# Fitting a Nanobody to the MABP Domain of MVB12A

How does a binder grip a surface made largely of loops rich in proline, glycine and alanine? These residues offer small nonpolar patches and exposed backbone, with no side-chain charge to pair with. That is the problem posed by this site on the MABP domain of chicken multivesicular body subunit 12A.

The target sequence: AAPLSGVGWAAGPESAPAGWSVITISVEGSAANLGKGFGHKGGYLCVSTAAPGSAGPVVTDVQVLSDRNPQPAGYSRAPEFPEPRSGVSRKKRLYVRLQPRGAAETAVFDIKLSGKSRAVPQYMKIGEIGSFAIWCKKGA

The starting nanobody: QLQLVESGGGLVQAGGSLRLSCTASGSIIGMGWFRQGPGKEREFVAYIIVSDGYTYYADSVKGRFTISRDNAKNTLYLQMNSLKSEDTAVYYCAADANDYVFEFVWGKGTRVTVSS

Predicted starting complex, target first:
């Protein structure tokens, strides 16, 4: 398996850049439109996968923080597609640590979404947005 | 569109110092240095996050090499001190452009030779 090279937000499945995968369904099979609610457009997480053999950046960590928290050192805010006003949650920020492959001891290989009460085996919960918990799978 | 131009390579005696430069144009998320020694694969040396200056180093160069960037000039530097023969390599500048492709753009390389 290849590690992720990016994590972002897409307003709809067609808004993600070419080559990105949009997470449209939770582990329960529910539509995974984060932040959807009365009067809100919502949004979907999307990911890109590092090319085989690439030295390019890989995702080594993902954090979900309140908009009141400062950006963690060494992290980038996840892009929104189409930029900039995708309409995804204004109270939460998604931050991604991107490192060259040679600098990383571990990397993120997958992201899954679940309902808040559902655990995802072998994944680490990184936070919640809207009605969903967000889970990452890390490895070497 | 994004172009990287390295300079500063050369011949230096063991224990000596050398400073590499790399100029870039365009919107950049991060920049760094890789090197390729004779018969070896390209390996990571140092990397800097443009937005906050956070740095990463390979274990083999920690304490001896310092990466830095002059944001006004879009210029990346690698200060290499206490050079050893195993530091002999072609050094490449690499940049992660803000284009969501997430592949490095590479410079042409600058040769560093450390003589004993």
């Amino acid at each position: 398996a290849a590690p992720l090279s990016g994590v972002g937000w897409a307003a709809g499945p067609e808004s993600a850049p070419a080559g990105w995968s949009v997470i449209t369904i939770s582990v329960e099979g529910s539509a995974a439109n984060l932040g959807k609610g009365f009067g809100h457009k919502g949004g979907y997480l999307c990911v890109s996968t590092a090319a085989p053999g690439s030295a390019g950046p890989v995702v080594t960590d993902v954090q979900v923080l309140s908009d009141r928290n400062p950006q963690p050192a060494g992290y980038s805010r996840a892009p929104e597609f189409p930029e900039p006003r995708s309409g995804v949650s204004r109270k939460k920020r998604l931050y991604v640590r991107l490192q060259p492959r040679g600098a990383a001891e571990t990397a993120v290989f997958d992201i899954k979404l679940s309902g808040k009460s559902r655990a995802v085996p072998q994944y680490m919960k990184i936070g919640e947005i809207g009605s969903f918990a967000i889970w990452c799978k890390k490895g070497a | 569109q994004l172009q990287l131009v390295e300079s500063g390579g050369g011949l230096v005696q063991a224990g000596g110092s050398l400073r590499l430069s790399c100029t870039a144009s365009g919107s950049i998320i991060g920049m760094g240095w890789f090197r390729q020694g004779p018969g070896k694969e390209r390996e990571f040396v140092a990397y800097i996050i443009v937005s906050d200056g956070y740095t990463y180093y390979a274990d083999s160069v920690k304490g001896r090499f310092t990466i830095s960037r002059d944001n006004a000039k879009n210029t990346l530097y690698l200060q290499m001190n206490s050079l050893k023969s195993e530091d002999t390599a072609v050094y490449y500048c690499a940049a992660d452009a803000n284009d969501y492709v997430f592949e490095f753009v590479w410079g042409k390389g600058t040769r560093v030779t450390v003589s004993s």

All structures and binding changes here come from computer prediction, with nothing measured at the bench. Numbering runs sequentially along each chain and follows no antibody scheme. Mutated positions always belong to the binder, and the residues they touch belong to the target. Each candidate is built on the baseline, the best design so far, and compared with it.

## The CDR3 loop and its partners

What happens if we change phenylalanine 102 to proline and phenylalanine 104 to tyrosine, both in the binder's third antigen-binding loop, CDR3? The first ring rests on the target's Ser5, Gly6, Trp20 and Pro57, the second on Ala55, Gly56, Pro57 and Pro100. Computed binding goes up sharply, and this becomes the baseline. Pro102 now touches Ser48, while Tyr104 keeps its predecessor's partners. Proline may stiffen the loop and tyrosine adds a polar tip, but this pair cannot separate their effects.

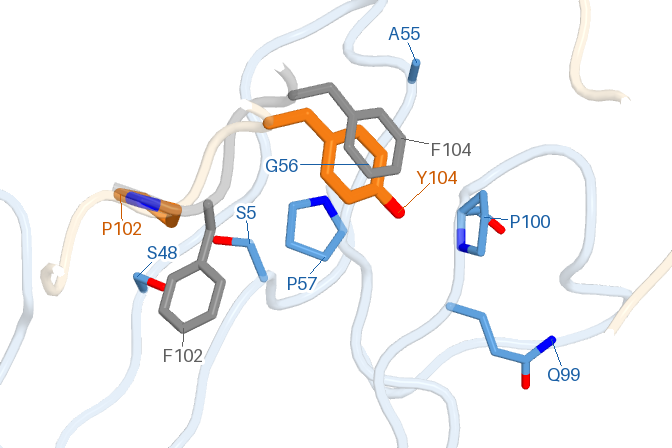
Phenylalanine 102 to proline and phenylalanine 104 to tyrosine, with old side chains gray, new ones orange, and target residues, including Ser48, Pro57 and Pro100, blue. Dashes in these pictures mark polar contacts in a single prediction; only those that persist from model to model count as bonds in the text.

How about tyrosine 100 to isoleucine with proline 102 to leucine? The tyrosine lies against Phe81 and hydrogen-bonds through its backbone to Trp20, and the proline meets Ser48. The pair is predicted to impair binding severely. No reliable placement emerges for the nanobody, so contacts cannot tell us why.

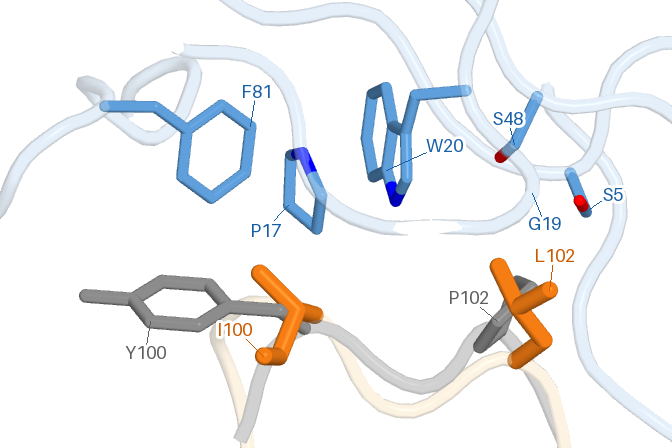
Tyrosine 100 to isoleucine and proline 102 to leucine, near the target's Trp20, Ser48 and Phe81.

What do you expect from serine 51 to asparagine with glutamate 103 to arginine? The serine only grazes Gln71 and Tyr75, as the glutamate does Gly56 and Pro57. Computed binding goes down steeply. Both replacements remain at the margin, yet the binder's Phe34 loses Ala55 and Pro100, and its Asp96 loses Pro57. Its Tyr56 gains a hydrogen bond to the Gly74 backbone, so the whole nanobody may have shifted.

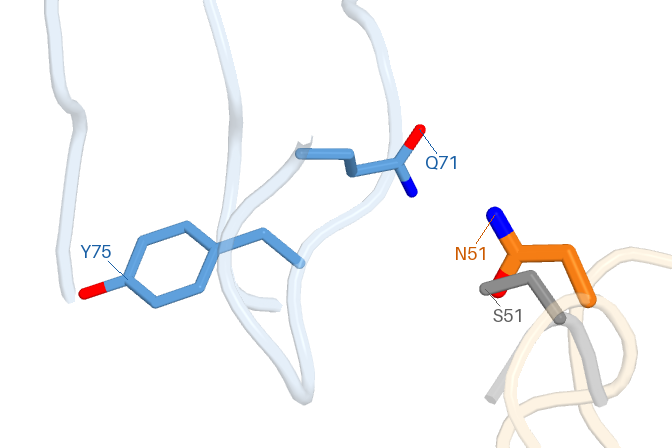
Serine 51 to asparagine, beside the target's Gln71 and Tyr75.

And if glutamate 103 to arginine comes with isoleucine 28 to valine instead? The glutamate skims Gly56 and Pro57, while the isoleucine has no lasting contact. Computed binding is essentially unchanged, and the baseline stays. Neither new residue engages further, though the binder's Pro102 gains Ser5 and Trp20 while its Tyr54 and Asp96 lose their packing. Since arginine is tolerated here, the asparagine is the likelier cause of the previous drop.

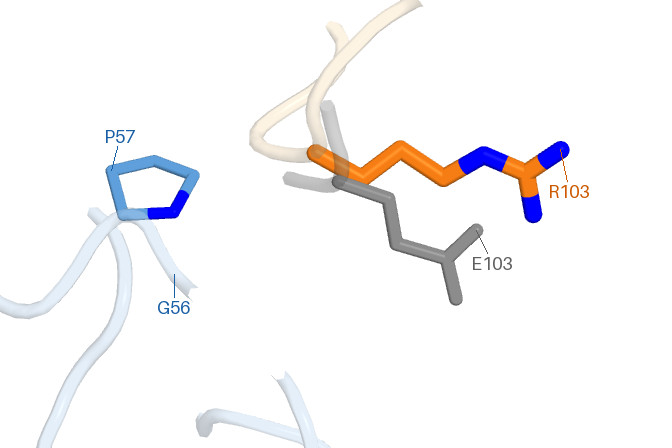
Glutamate 103 to arginine, beside the target's Gly56 and Pro57.

What follows from tyrosine 56 to phenylalanine with tyrosine 100 to isoleucine? The first sits on Gln99 and Ala103, and the second engages Trp20 and Phe81. The prediction is for greatly impaired binding. Phe56 keeps only Gln99, while Ile100 retains the backbone bond but trades Phe81 for Pro17. Both candidates with Ile100 fare badly, so its branched shape may suit this loop poorly, although neither isolates it.

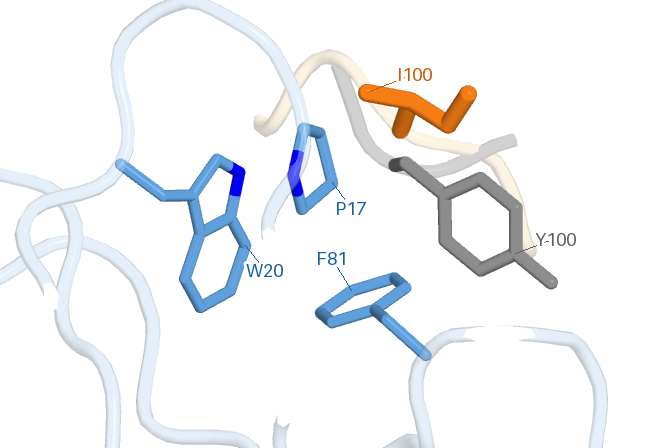
Tyrosine 100 to isoleucine, among the target's Pro17, Trp20 and Phe81.

## Around the target's Gly74 loop

What does isoleucine 49 to tryptophan do on its own? The isoleucine makes only glancing contact with Gly74 and Leu98. Computed binding goes far down, and the complex has no dependable arrangement. Plausibly there is no room for the bulky indole ring: light contact need not mean an empty pocket.

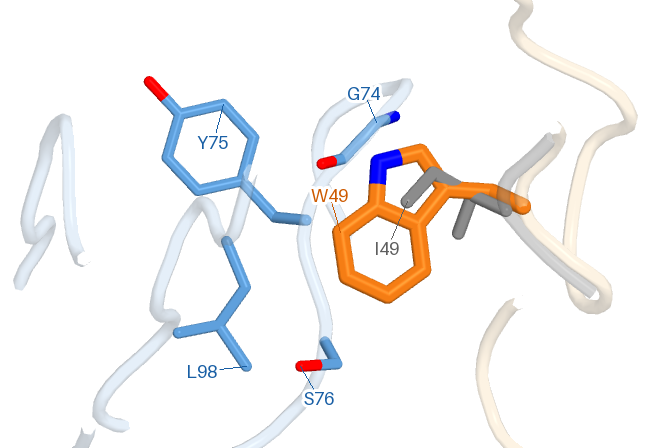
Isoleucine 49 to tryptophan, near the target's Gly74, Tyr75, Ser76 and Leu98.

How would you rank tyrosine 54 to leucine with proline 102 to lysine? The tyrosine covers Ala73 and Gly74, and the proline touches Ser48. These mutations are predicted to impair binding heavily. Lys102 hydrogen-bonds to the Thr49 backbone, but Leu54 hardly reaches its partners, and the binder's Tyr100 loses its backbone bond to Trp20. A new hydrogen bond apparently cannot pay for a disturbed fit elsewhere.

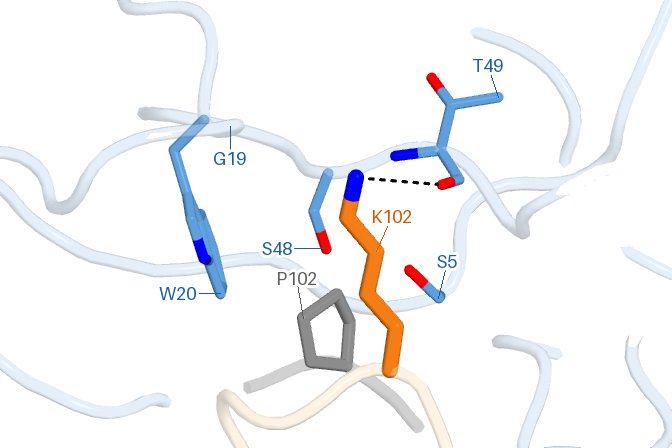
Proline 102 to lysine, near the target's Ser5, Trp20, Ser48 and Thr49.

What if tyrosine 54 to leucine accompanies tyrosine 47 to valine? The ring at 54 lies over Ala73 and Gly74, and the one at 47 against Pro100. Computed binding again goes down by a wide margin, with no trustworthy model of the complex. Aromatic rings stack well on proline and valine would give that up, but either mutation could be responsible.

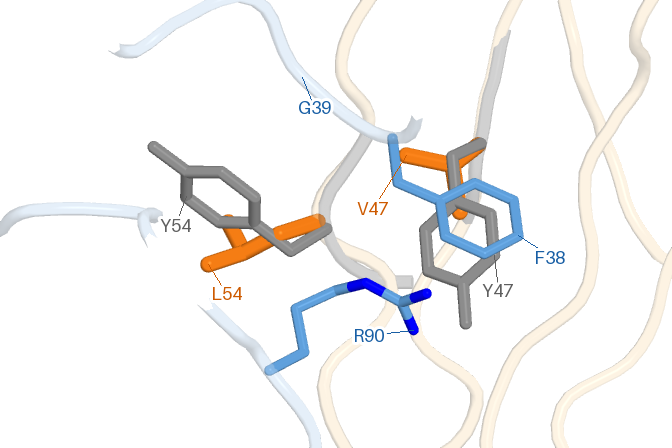
Tyrosine 47 to valine and tyrosine 54 to leucine, with the old binder overlaid on the new pose near the target's Phe38, Gly39 and Arg90.

Where does isoleucine 29 to serine with aspartate 96 to serine take us? The isoleucine brushes Ser76, and the aspartate leans on Pro57. Computed binding goes down. Ser29 has no stable partner, Ser96 scarcely meets Pro57, and the binder's Tyr100 loses its bond to Trp20. New hydrogen bonds from the binder's Tyr56 and Asp99 seem not to compensate.

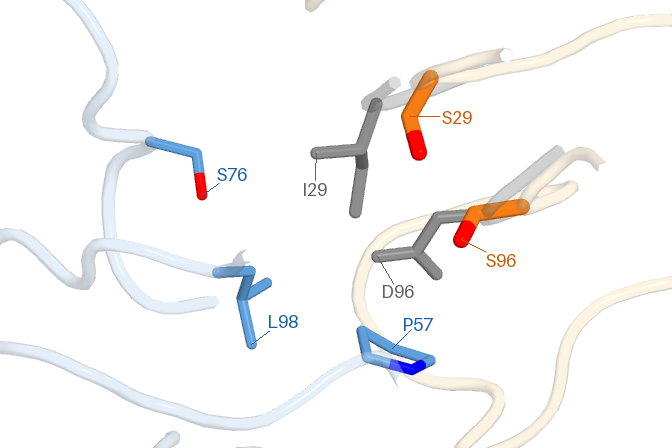
Aspartate 96 to serine and isoleucine 29 to serine, with the target's Pro57, Ser76 and Leu98.

What about isoleucine 29 to histidine with tyrosine 54 to threonine? Again we start from a faint touch on Ser76 and a ring over Ala73 and Gly74. This candidate is predicted to improve binding slightly, and both mutations enter the baseline. His29 makes no persistent contact, whereas Thr54 rests on Gly74 and hydrogen-bonds to its backbone. A short hydroxyl side chain suits glycine's accessible backbone, which may explain the gain, though the histidine could contribute indirectly.

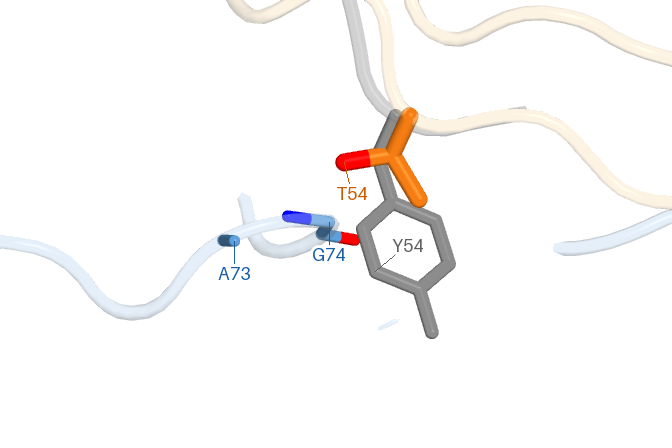
Tyrosine 54 to threonine, beside the target's Ala73 and Gly74.

How does this patch respond to isoleucine 49 to asparagine with threonine 54 to histidine? The isoleucine grazes Gly74 and Leu98, while the threonine bonds to Gly74. Computed binding holds about level, so the baseline stands. His54 gives up that bond, but Asn49 and the binder's Ser51 each form one to the Gly74 backbone. The binder's Asp52 exchanges its own bond there for a salt bridge with Arg97. Different polar networks seem to serve this loop about equally.

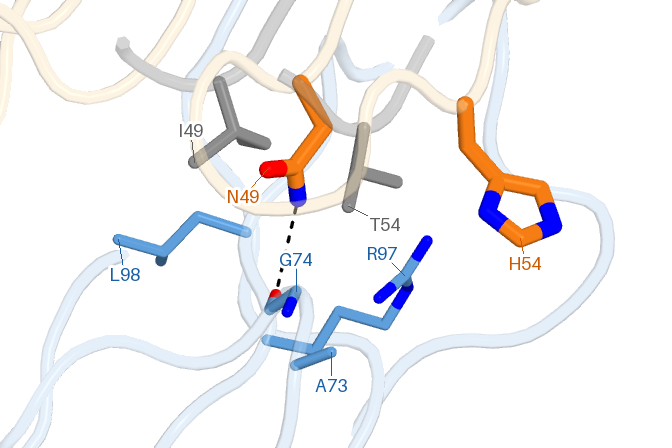
Isoleucine 49 to asparagine and threonine 54 to histidine, with the target's Ala73, Gly74, Arg97 and Leu98.

## Across the target's prolines

What is the effect of tyrosine 104 to phenylalanine alone? The tyrosine spans Ala55, Gly56, Pro57 and Pro100. Computed binding goes down dramatically, and the nanobody's position becomes uncertain. Only the hydroxyl has been removed, so it matters in this baseline. No hydrogen bond from it appears among the contacts, which leaves the reason open.

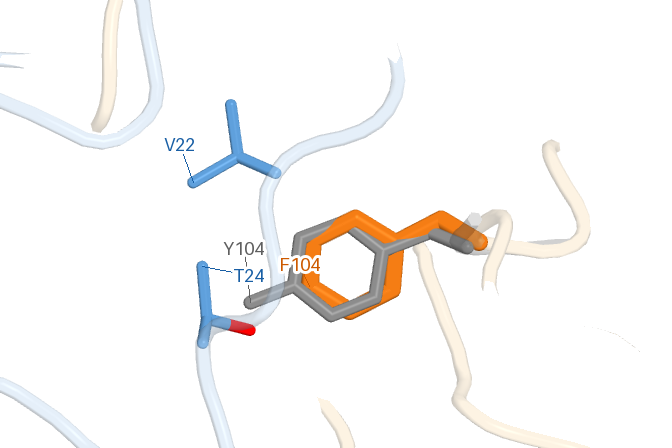
Tyrosine 104 to phenylalanine, with the old binder overlaid on the new pose near the target's Val22 and Thr24.

What would you guess for tyrosine 47 to methionine with tyrosine 100 to phenylalanine? The former meets Pro100, while the latter now touches Pro79 and Phe81 and bonds to Trp20. Together they are predicted to impair binding greatly, leaving no credible docking to inspect. The cause could be the lost ring at 47, the lost hydroxyl at 100, or both.

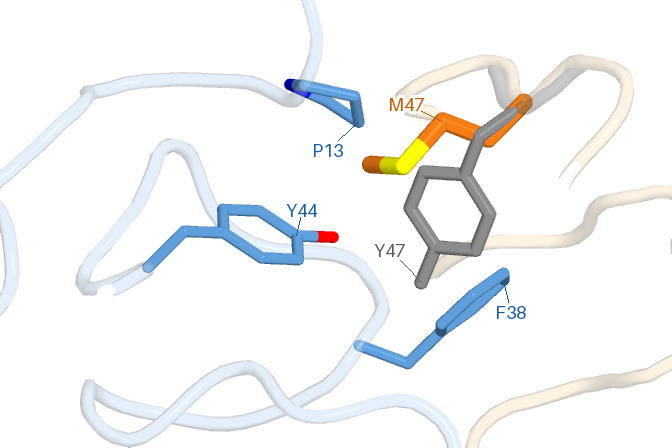
Tyrosine 47 to methionine, with the old binder overlaid on the new pose near the target's Pro13, Phe38 and Tyr44.

And isoleucine 49 to glutamine with tyrosine 104 to leucine? The isoleucine sits at the fringe of Gly74 and Leu98, and the tyrosine covers Ala55 through Pro57 and Pro100. Computed binding drops a long way, and the geometry is unresolved. The sensitivity of position 104 makes leucine a suspect, without clearing glutamine.

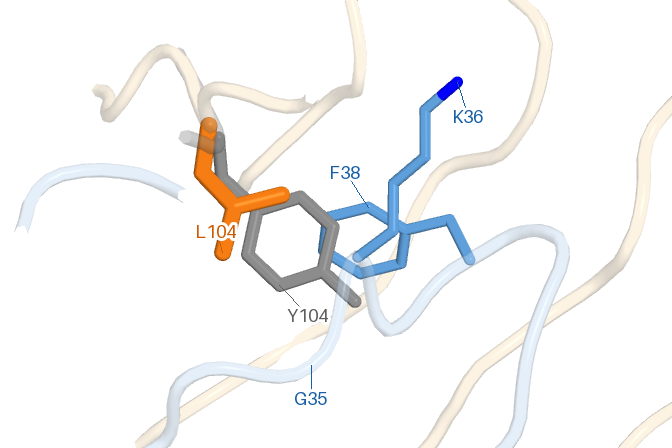
Tyrosine 104 to leucine, with the old binder overlaid on the new pose near the target's Gly35, Lys36 and Phe38.

What comes of aspartate 99 to leucine? The aspartate has no consistent partner on the target. Computed binding goes up, and the mutation joins the baseline. Leu99 settles on Pro79, the binder's Tyr100 moves from Pro79 to Pro17, and its Pro102 gains Ser5 and Trp20. A nonpolar side chain probably suits the proline ring better than a carboxylate, which is costly to strip of water.

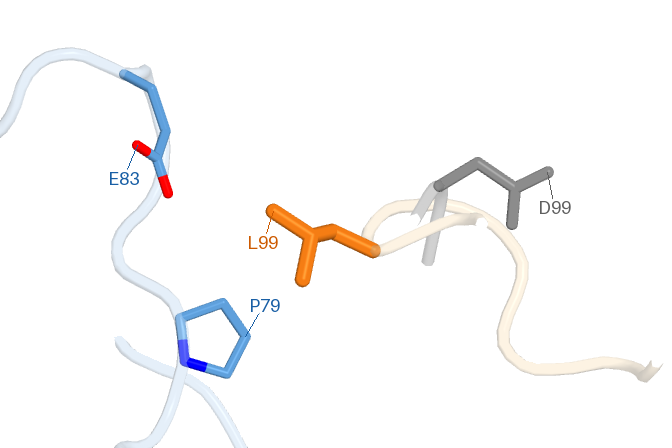
Aspartate 99 to leucine, near the target's Pro79 and Glu83.

How does this baseline take tyrosine 100 to alanine with tyrosine 104 to leucine? The first engages Pro17, Phe81 and Trp20, the second Ala55 through Pro57 and Pro100. The combination is predicted to impair binding, though not drastically. Ala100 keeps Phe81 and the backbone bond, which needs no ring, but loses Pro17, and Leu104 no longer reaches Pro100. Reduced coverage is the likely cost.

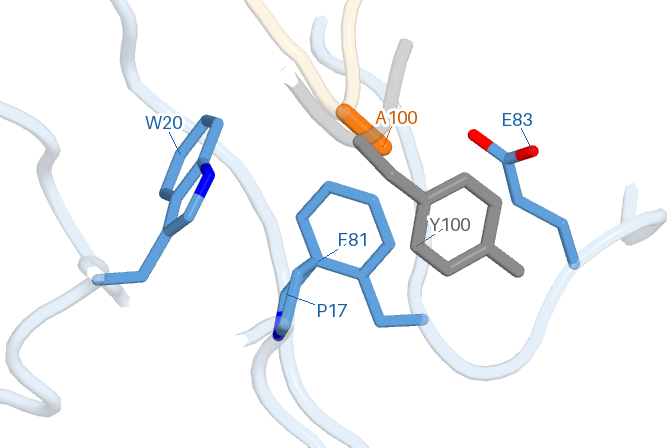
Tyrosine 100 to alanine, among the target's Pro17, Trp20, Phe81 and Glu83.

What of tyrosine 104 to valine by itself? The ring still bridges the Ala55 to Pro57 stretch and Pro100. Down goes computed binding, by a large amount, and no convincing complex forms. Valine is shorter than leucine and branches next to the backbone, so it probably cannot span this patch.

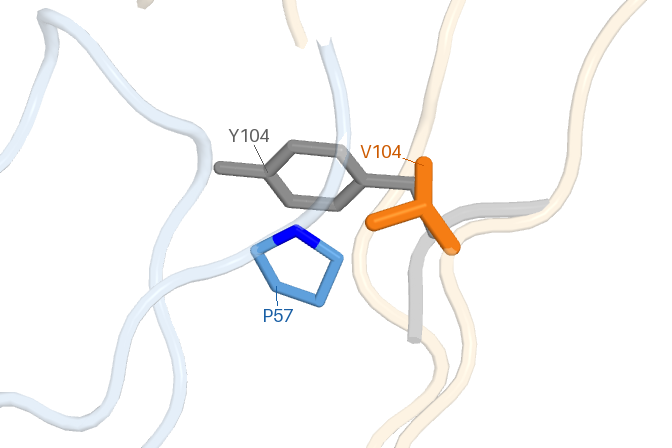
Tyrosine 104 to valine, with the old binder overlaid on the new pose near the target's Pro57.

What do aspartate 96 to leucine and valine 101 to tyrosine bring? The aspartate now only skims Pro57 and Leu98, and the valine has no regular contact. Predicted binding stays about the same, and neither mutation is kept. Leu96 rests on Pro57 while Tyr101 finds no steady partner. Elsewhere the binder's His29 gains a hydrogen bond to Ser76 and its Phe44 loses Gly102, so gains and losses may cancel.

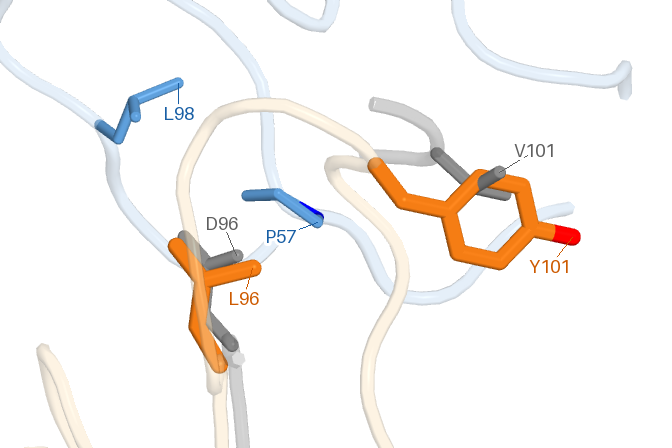
Aspartate 96 to leucine and valine 101 to tyrosine, with the target's Pro57 and Leu98.

How does tyrosine 56 to glutamine fare? The ring lies against Gln99 and Ala103. This mutation is predicted to impair binding and is left behind. Gln56 only brushes Gln99 and Pro100, and the binder's Phe44 loses Gly102. A flexible polar chain seems a poor substitute for a broad ring beside the target's helix.

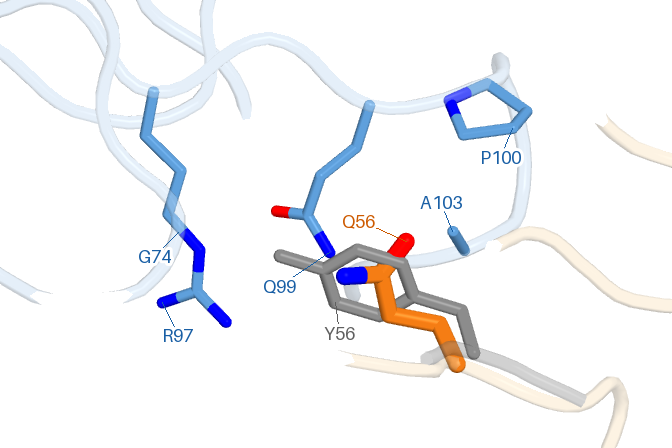
Tyrosine 56 to glutamine, near the target's Gln99, Pro100 and Ala103.

## The interface as a whole

The best design is the baseline that gains Leu99, and its computed binding is far above that of the start, with a confidently modelled interface. It carries isoleucine 29 to histidine, tyrosine 54 to threonine, aspartate 99 to leucine, phenylalanine 102 to proline and phenylalanine 104 to tyrosine.

Its sequence: QLQLVESGGGLVQAGGSLRLSCTASGSIHGMGWFRQGPGKEREFVAYIIVSDGTTYYADSVKGRFTISRDNAKNTLYLQMNSLKSEDTAVYYCAADANLYVPEYVWGKGTRVTVSS

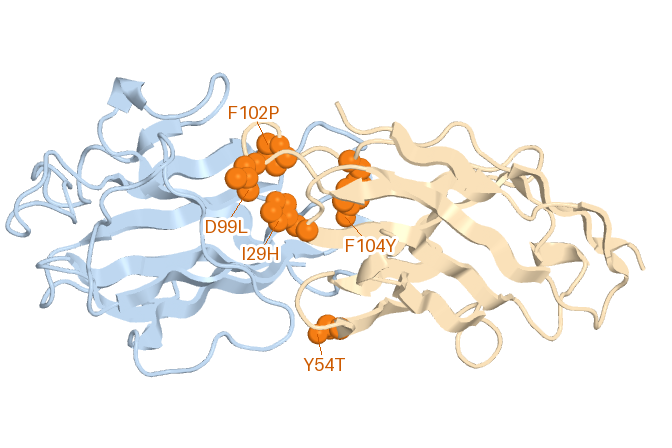
The whole complex, with the target pale blue, the binder pale orange, and side chains that differ from the start as orange spheres.

So what does this target want? The predictions favor covering its prolines and small residues with rings and nonpolar chains. Single mutations make the clearest case for the binder's Tyr104, hydroxyl included, over Ala55 through Pro57 and Pro100, for its Tyr56 against Gln99 and Ala103, and for its Leu99 on Pro79. Paired mutations lend less certain support to Tyr47 on Pro100, Pro102 beside Ser5 and Trp20, and Tyr100 with its backbone bond to Trp20.

At the target's Gly74, the predictions lean toward short polar side chains that can hydrogen-bond to backbone, such as the binder's Asp52 and Thr54. They argue against tryptophan at binder position 49, phenylalanine or valine at 104 and glutamine at 56, and more tentatively against asparagine at 51, leucine at 54 and isoleucine at 100.